# Mutational analysis of a minibinder against a PIN family toxin

The target is the PIN family toxin component of a toxin-antitoxin system from Betaproteobacteria. Its binding site is formed by helices and adjoining loops, and combines hydrophobic side chains with acidic and basic patches.

Target sequence: MTLPAPDLVVIDTNIALDLLVFEDPAWAPLVDALARGALRWLATPAMRGELERVLGYPLIARRMAQRELTIPAVLADFDARVQLVTEVPARAPCVCSDPDDQMFIDLSVAHGAQLFSKDKAVLSMKKRLALRGVVVRSALG

Starting binder sequence: NMTEAERKRAIRSLRNKMKIAAFFYNFLLREYKATGSMKFAQEIIDAEELWKEYAAELKALLQ

Predicted starting complex, target first:
């Protein structure tokens, strides 16, 4: 009997902020599943770059300063949790109306990963993404 | 005096800044509802004001 392989997840930038900066307790089950190895968080260098850029936005930087978080510390936490995929995924046949979300869709489709997002543009694609093997999640529970 | 490429980058940047501001605003509202604390009031006001500033900039670029 072999242990089941972990389910793969792709997490958009907003939810990454919830996990790494806001520490929203609603995501505690996702954090626990990642820590246990039941889920494996996939990301590309482009997604890391997006996170780094967003951490510099005025509202986020202000919240980070209040929490005594630095950009290097948040990126180190991200790097410790993420399995980096350096191969650029093929463009998925389904196109998101928000072009900044396309890279998350492409990676999810390429790996059959669950996609965590609350973005209306992504949520409107739930059925199309399910046909390509991608379950879109906006919560756990 | 702005190139088309510069304009497209500015539009994408403003849209992303607005998305992040709205997401953060909603987080702040959840914290306010959960705690009843007025300490988030200035952050909520700041997030809404910055969102409106980004929206005005975006509107100008789209005209």
């Amino acid at each position: 009997m072999t242990l089941p392989a972990p389910d793969l997840v792709v997490i958009d930038t907003n939810i990454a902020l919830d996990l790494l900066v806001f520490e929203d307790p609603a995501w505690a089950p996702l954090v626990d599943a990642l820590a246990r190895g039941a889920l494996r968080w996939l990301a590309t260098p482009a997604m890391r770059g997006e996170l780094e850029r967003v951490l510099g936005y005025p509202l986020i930087a202000r919240r980070m300063a209040q929490r005594e978080l630095t950009i290097p510390a948040v990126l180190a936490d991200f790097d410790a949790r993420v399995q980096l995929v350096t191969e650029v995924p093929a463009r998925a046949p389904c196109v998101c109306s928000d072009p900044d979300d396309q890279m998350f869709i492409d990676l999810s489709v390429a790996h059959g990963a669950q996609l965590f997002s609350k973005d209306k543009a992504v949520l409107s694609m739930k059925k199309r993404l399910a046909l390509r093997g991608v379950v879109v999640r906006s919560a756990l529970g | 005096n702005m190139t088309e490429a510069e304009r497209k980058r500015a539009i994408r940047s403003l849209r992303n800044k607005m998305k992040i501001a709205a997401f953060f605003y909603n987080f702040l509202l959840r914290e306010y509802k959960a705690t009843g604390s007025m300490k988030f009031a200035q952050e909520i006001i700041d997030a809404e004001e910055l969102w409106k500033e980004y929206a005005a900039e975006l509107k100008a670029l789209l005209q």

All structures and outcomes described here are computed predictions, untested by experiment.

The 63-residue binder meets the site with two helices. The first places I20, F23, F24 and F27 against the target, while its K19 forms salt bridges with target D98, D101 and D119. The second lies over target L59, R62 and R63. Each design is made from, and compared with, the best design so far.

## F27->P

Binder F27, in the first helix, rests against target F22 and D24. If it is mutated to proline, the binder is predicted to bind far less strongly. No reliable bound arrangement emerges, probably because proline, which lacks a backbone amide hydrogen, disturbs the helix as well as removing the aromatic contact.

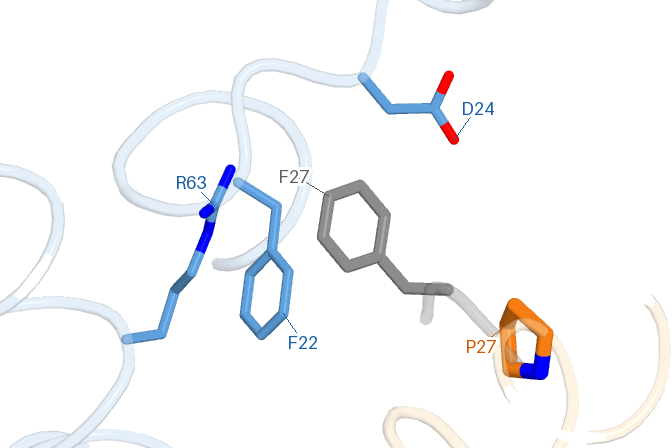
F27->P beside target F22, D24 and R63, with the old side chain in gray, the new one in orange and target residues in blue. The close-ups each come from a single predicted structure, whose polar contacts are dashed; the text counts only contacts that most of the models share.

## I20->K

Binder I20 sits among target L17, V54, Y57 and I60. The I20->K variant's modelled engagement with the target fades sharply. Its placement becomes uncertain, plausibly reflecting the cost of burying a charge among hydrophobic side chains.

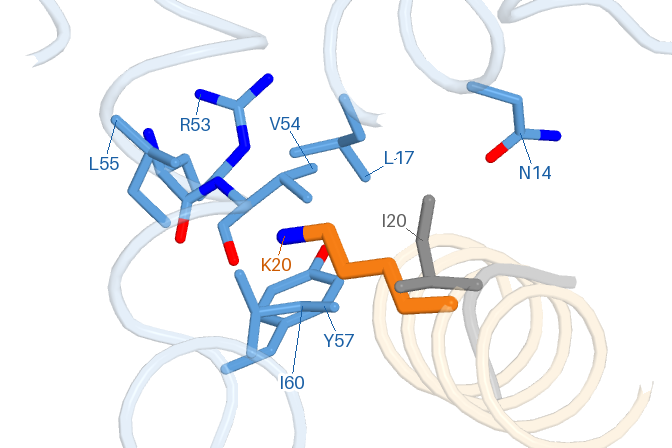
I20->K, superimposed on the earlier design's pose, near target L17, V54, Y57 and I60.

## I20->K and F23->L

The same lysine is now paired with leucine in place of binder F23, which touches target N14, D18, F22 and K118. With both introduced, predicted affinity falls steeply. The complex is again poorly defined, and since I20->K suffices to cause this, little can be inferred about the leucine.

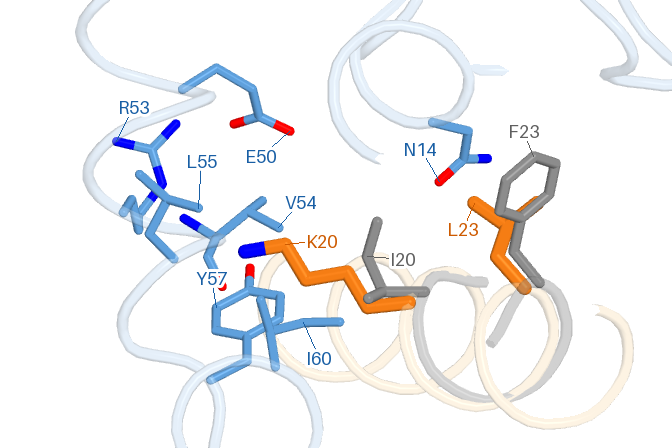
I20->K and F23->L, superimposed on the earlier design's pose, near target N14, V54, Y57 and I60.

## F23->T and F24->W

This design mutates binder F23 together with its neighbour F24, which lies against target F22, L59 and R63. The expectation is that the pair greatly weakens binding. No dependable binding mode is found. Threonine may leave a gap, or tryptophan may crowd the interface, but their effects cannot be separated.

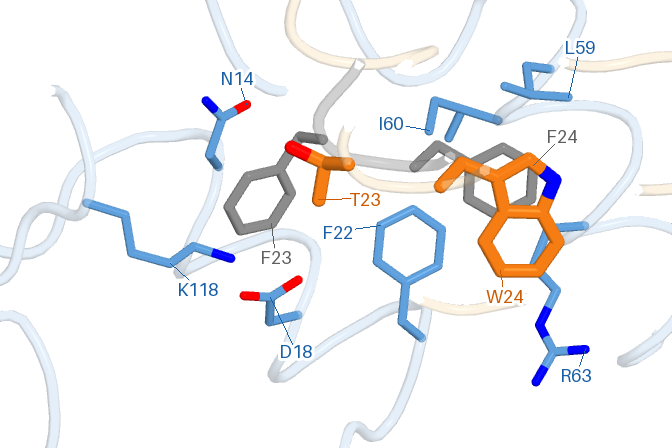
F23->T and F24->W among target N14, D18, F22, L59 and R63.

## I20->V

Valine shortens binder I20 by one carbon where it meets target L17, V54, Y57 and I60. If the binder carries I20->V, it is predicted to bind more strongly. V20 gives up target L17 but retains the other contacts, and binder F23 now reaches target I15. The smaller side chain may let the helix settle more comfortably. This mutation is carried forward.

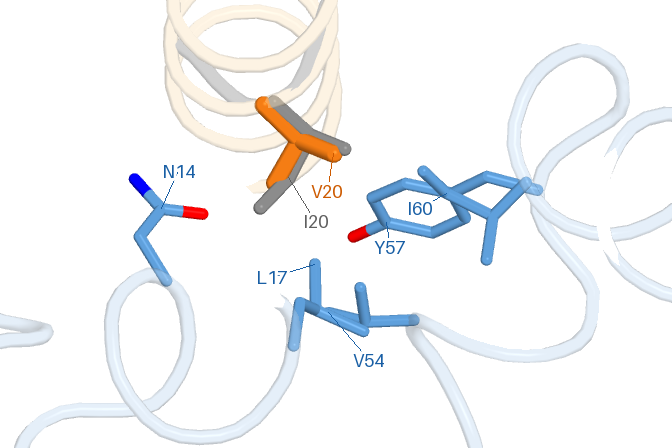
I20->V with target L17, V54, Y57 and I60.

## N16->W

Binder N16, one helical turn from V20, forms a hydrogen bond with target Y57. The N16->W variant's computed engagement drops markedly. It cannot be placed with confidence, suggesting that a bulky indole does not fit where the small amide does.

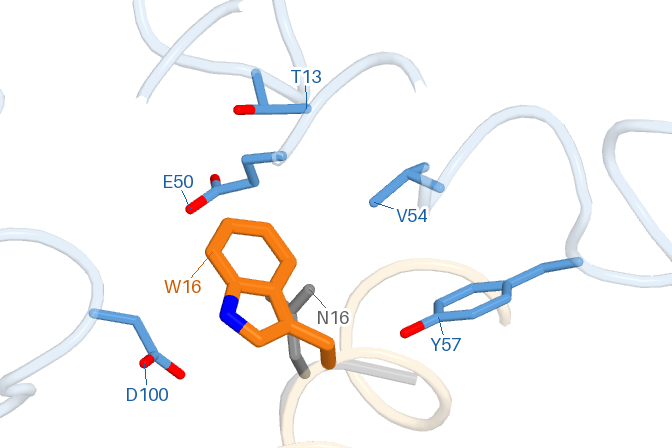
N16->W near target E50, V54, Y57 and D100.

## S13->M and F23->L

Binder S13 only grazes target Y57, whereas F23 contacts target N14, I15, D18, F22 and K118. With S13->M and F23->L introduced, predicted affinity falls. M13 remains peripheral, and L23 touches target N14, L17 and F22. Binder K19 loses its salt bridge to target D101, although binder V20 and D46 gain packing against target L17 and R62, respectively. The contacts make leucine the likelier cause, but neither mutation is tested alone.

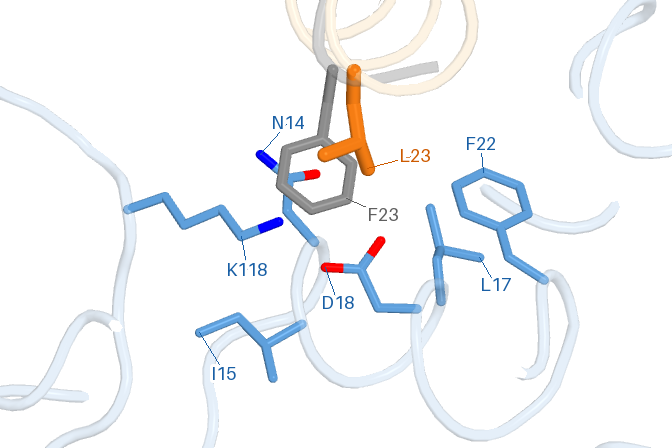
F23->L with target N14, L17, D18, F22 and K118.

## V20->L and D46->L

Binder V20 nestles against target V54, Y57 and I60, and D46, in the second helix, pairs with target R62. Leucine at both positions is expected to weaken binding severely. No well-defined complex results. Leucine may be the wrong shape for the pocket at position 20, and removal of the salt bridge may also contribute.

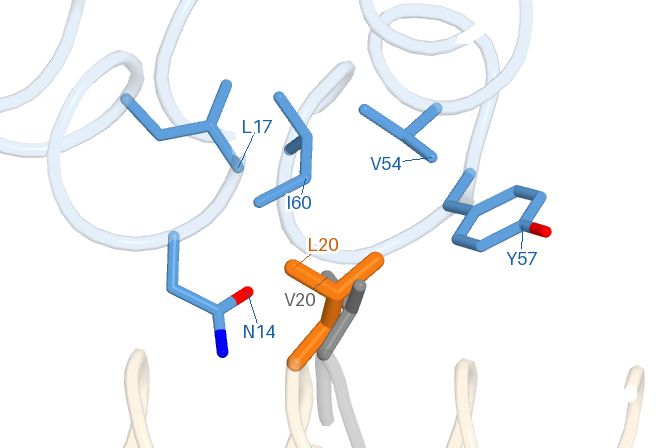
V20->L among target L17, V54, Y57 and I60.

## R12->H and F27->E

Binder R12 lies on target P99 and forms a salt bridge with D100, while binder F27 contacts target F22. If both mutations are made, predicted binding is far weaker. H12 scarcely reaches target D100. E27 pairs with target K118 but approaches the like charges of D18 and D24, and the packing of binder F23 and F24 is partly lost or rearranged. Repulsion and lost contacts probably outweigh the new salt bridge.

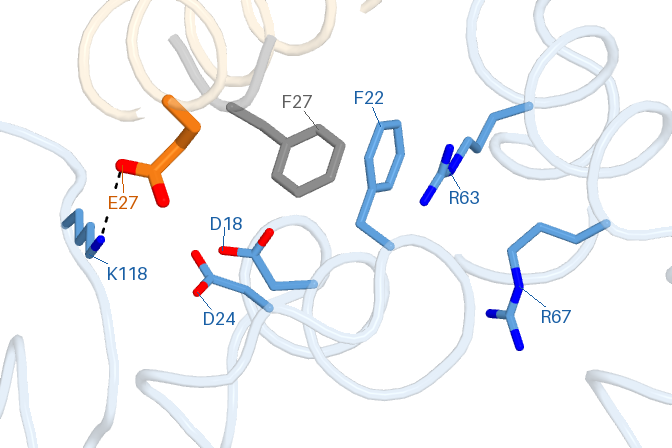
F27->E near target D18, F22, D24 and K118.

## V20->M

Methionine replaces binder V20 against target V54, Y57 and I60. This variant's modelled engagement diminishes greatly. No trustworthy placement is obtained, which suggests that hydrophobicity is insufficient here and that the pocket prefers a short, beta-branched side chain.

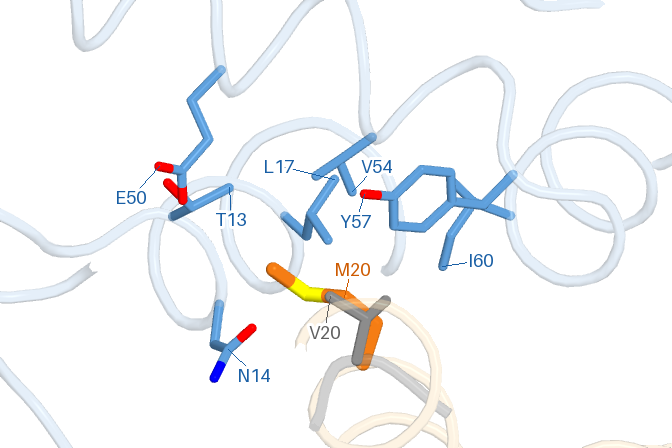
V20->M with target L17, V54, Y57 and I60.

## F23->M and F24->I

Binder F23 and F24, which share a contact with target F22, both become non-aromatic. With F23->M and F24->I introduced, computed affinity declines steeply. The bound arrangement is unresolved, so the loss of either ring, or both, could be responsible.

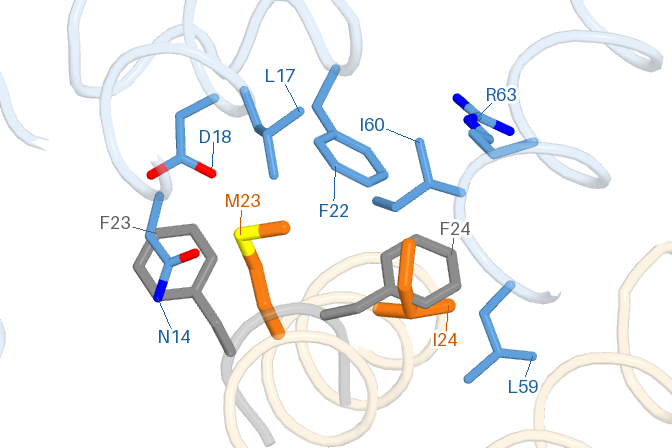
F23->M and F24->I among target N14, D18, F22, L59 and R63.

## F23->H

Histidine replaces binder F23, whose target neighbours include the polar N14, D18 and K118 alongside I15 and F22. The prediction is that F23->H greatly strengthens binding. H23 packs only against target N14 and D18, but forms hydrogen bonds to the N14 backbone and to D18. A flat ring able to satisfy these polar groups appears to suit the site better than a purely hydrophobic one. The mutation joins I20->V in the best design so far.

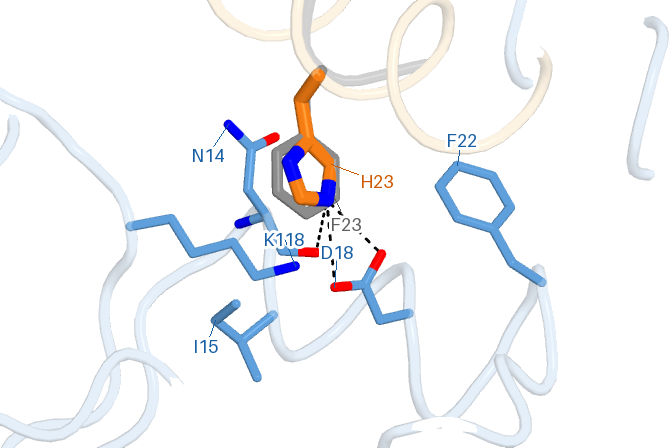
F23->H with target N14, I15, D18, F22 and K118.

## H23->Y and L50->F

Binder H23 is hydrogen bonded to target N14 and D18, and L50, in the second helix, covers target P58 and L59. If the binder receives H23->Y and L50->F, it is predicted to bind about as strongly. Y23 keeps the bond to D18 and contacts target F22 and K118, but lacks the backbone bond; F50 additionally reaches target R62. Added packing may offset the missing bond. Neither mutation is retained.

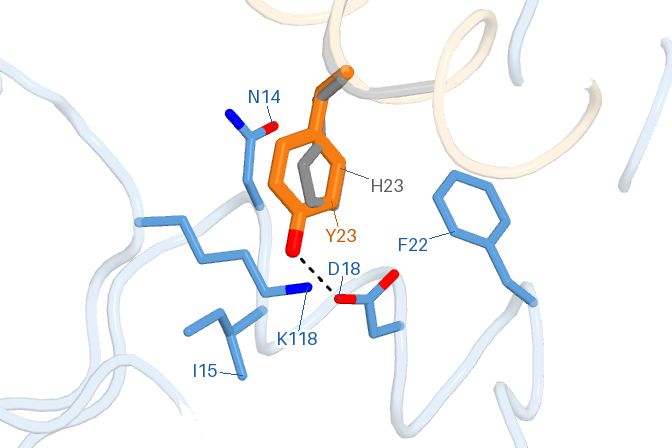
H23->Y with target N14, D18, F22 and K118.

## K39->T

Binder K39 makes no persistent contact with the target. The K39->T variant's predicted engagement remains essentially steady. Threonine likewise finds no stable partner, which probably explains the result, and the best design so far is unchanged.

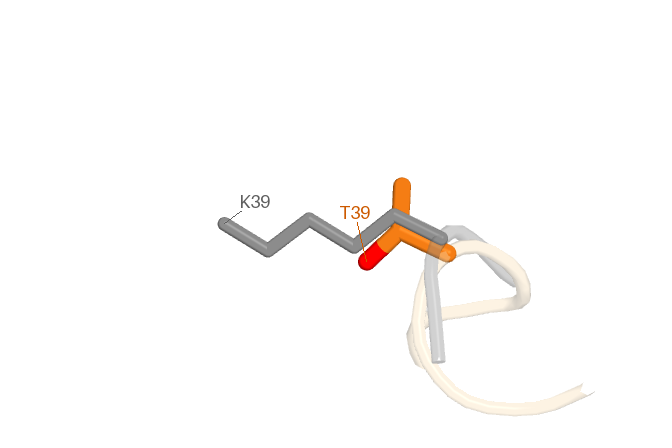
K39->T, with no target residue near enough to be drawn.

## K39->T and F40->V

K39->T is now combined with a mutation of binder F40, which only brushes target R63. With both introduced, modelled affinity rises. T39 and V40 lightly touch target Q66 and R63, respectively, while binder E31 exchanges an unfavourable proximity to target D24 for a salt bridge with R63. Since K39->T alone is neutral, the gain seems to require F40->V, alone or in combination, and may act indirectly through E31. Both mutations are carried forward.

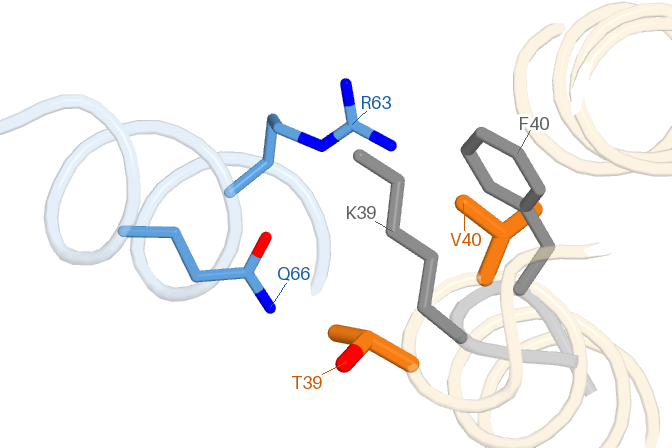
K39->T and F40->V near target R63 and Q66.

## K17->L

Binder K17, in the first helix, leans on target Y57. K17->L is expected to leave binding roughly unchanged. Leucine preserves the contact, perhaps standing in for the aliphatic part of lysine. Binder E31 gains a salt bridge with target R67 without evident benefit, and the mutation is not kept.

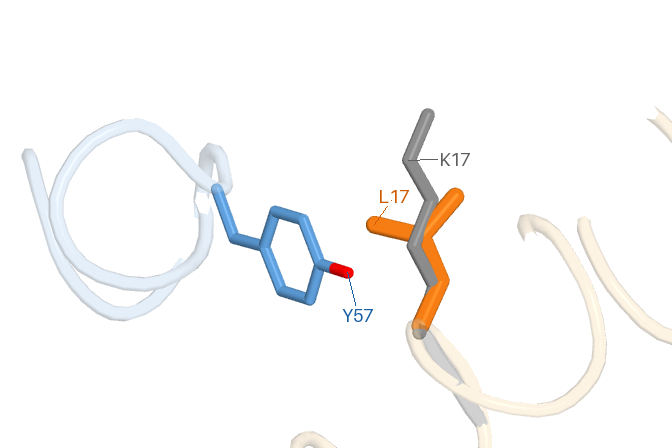
K17->L beside target Y57.

## I20->V, F23->H, K39->T and F40->V together

The best design overall carries these four mutations. It has a confidently modelled interface and is predicted to be far better than the starting binder.

Final binder sequence: NMTEAERKRAIRSLRNKMKVAAHFYNFLLREYKATGSMTVAQEIIDAEELWKEYAAELKALLQ

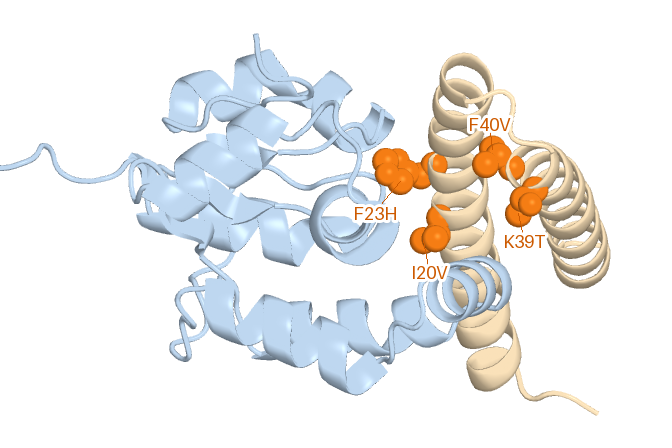
The final complex, with the target in pale blue, the binder in pale orange and side chains that differ from the start as orange spheres.

The predictions favor a first helix that presents a compact, beta-branched hydrophobic residue at position 20, preferably valine, to target V54, Y57 and I60. At position 23 they favor a ring that can hydrogen bond to target D18, with histidine the best supported choice. Binder F24 and F27 cover target F22, and the small polar N16 bonds to target Y57.

Around this core, the favored design matches charges: binder R12, K19 and R30 meet the target's aspartates, while binder E31, E43 and D46 meet target R62 and R63. Binder A47 and L50 add hydrophobic cover for target L59. The predictions disfavor long or charged side chains at position 20, tryptophan at 16 and proline at 27. On the less direct evidence of paired mutations, they also disfavor removing the ring at 23 or placing an acidic residue at 27, close to target D18 and D24.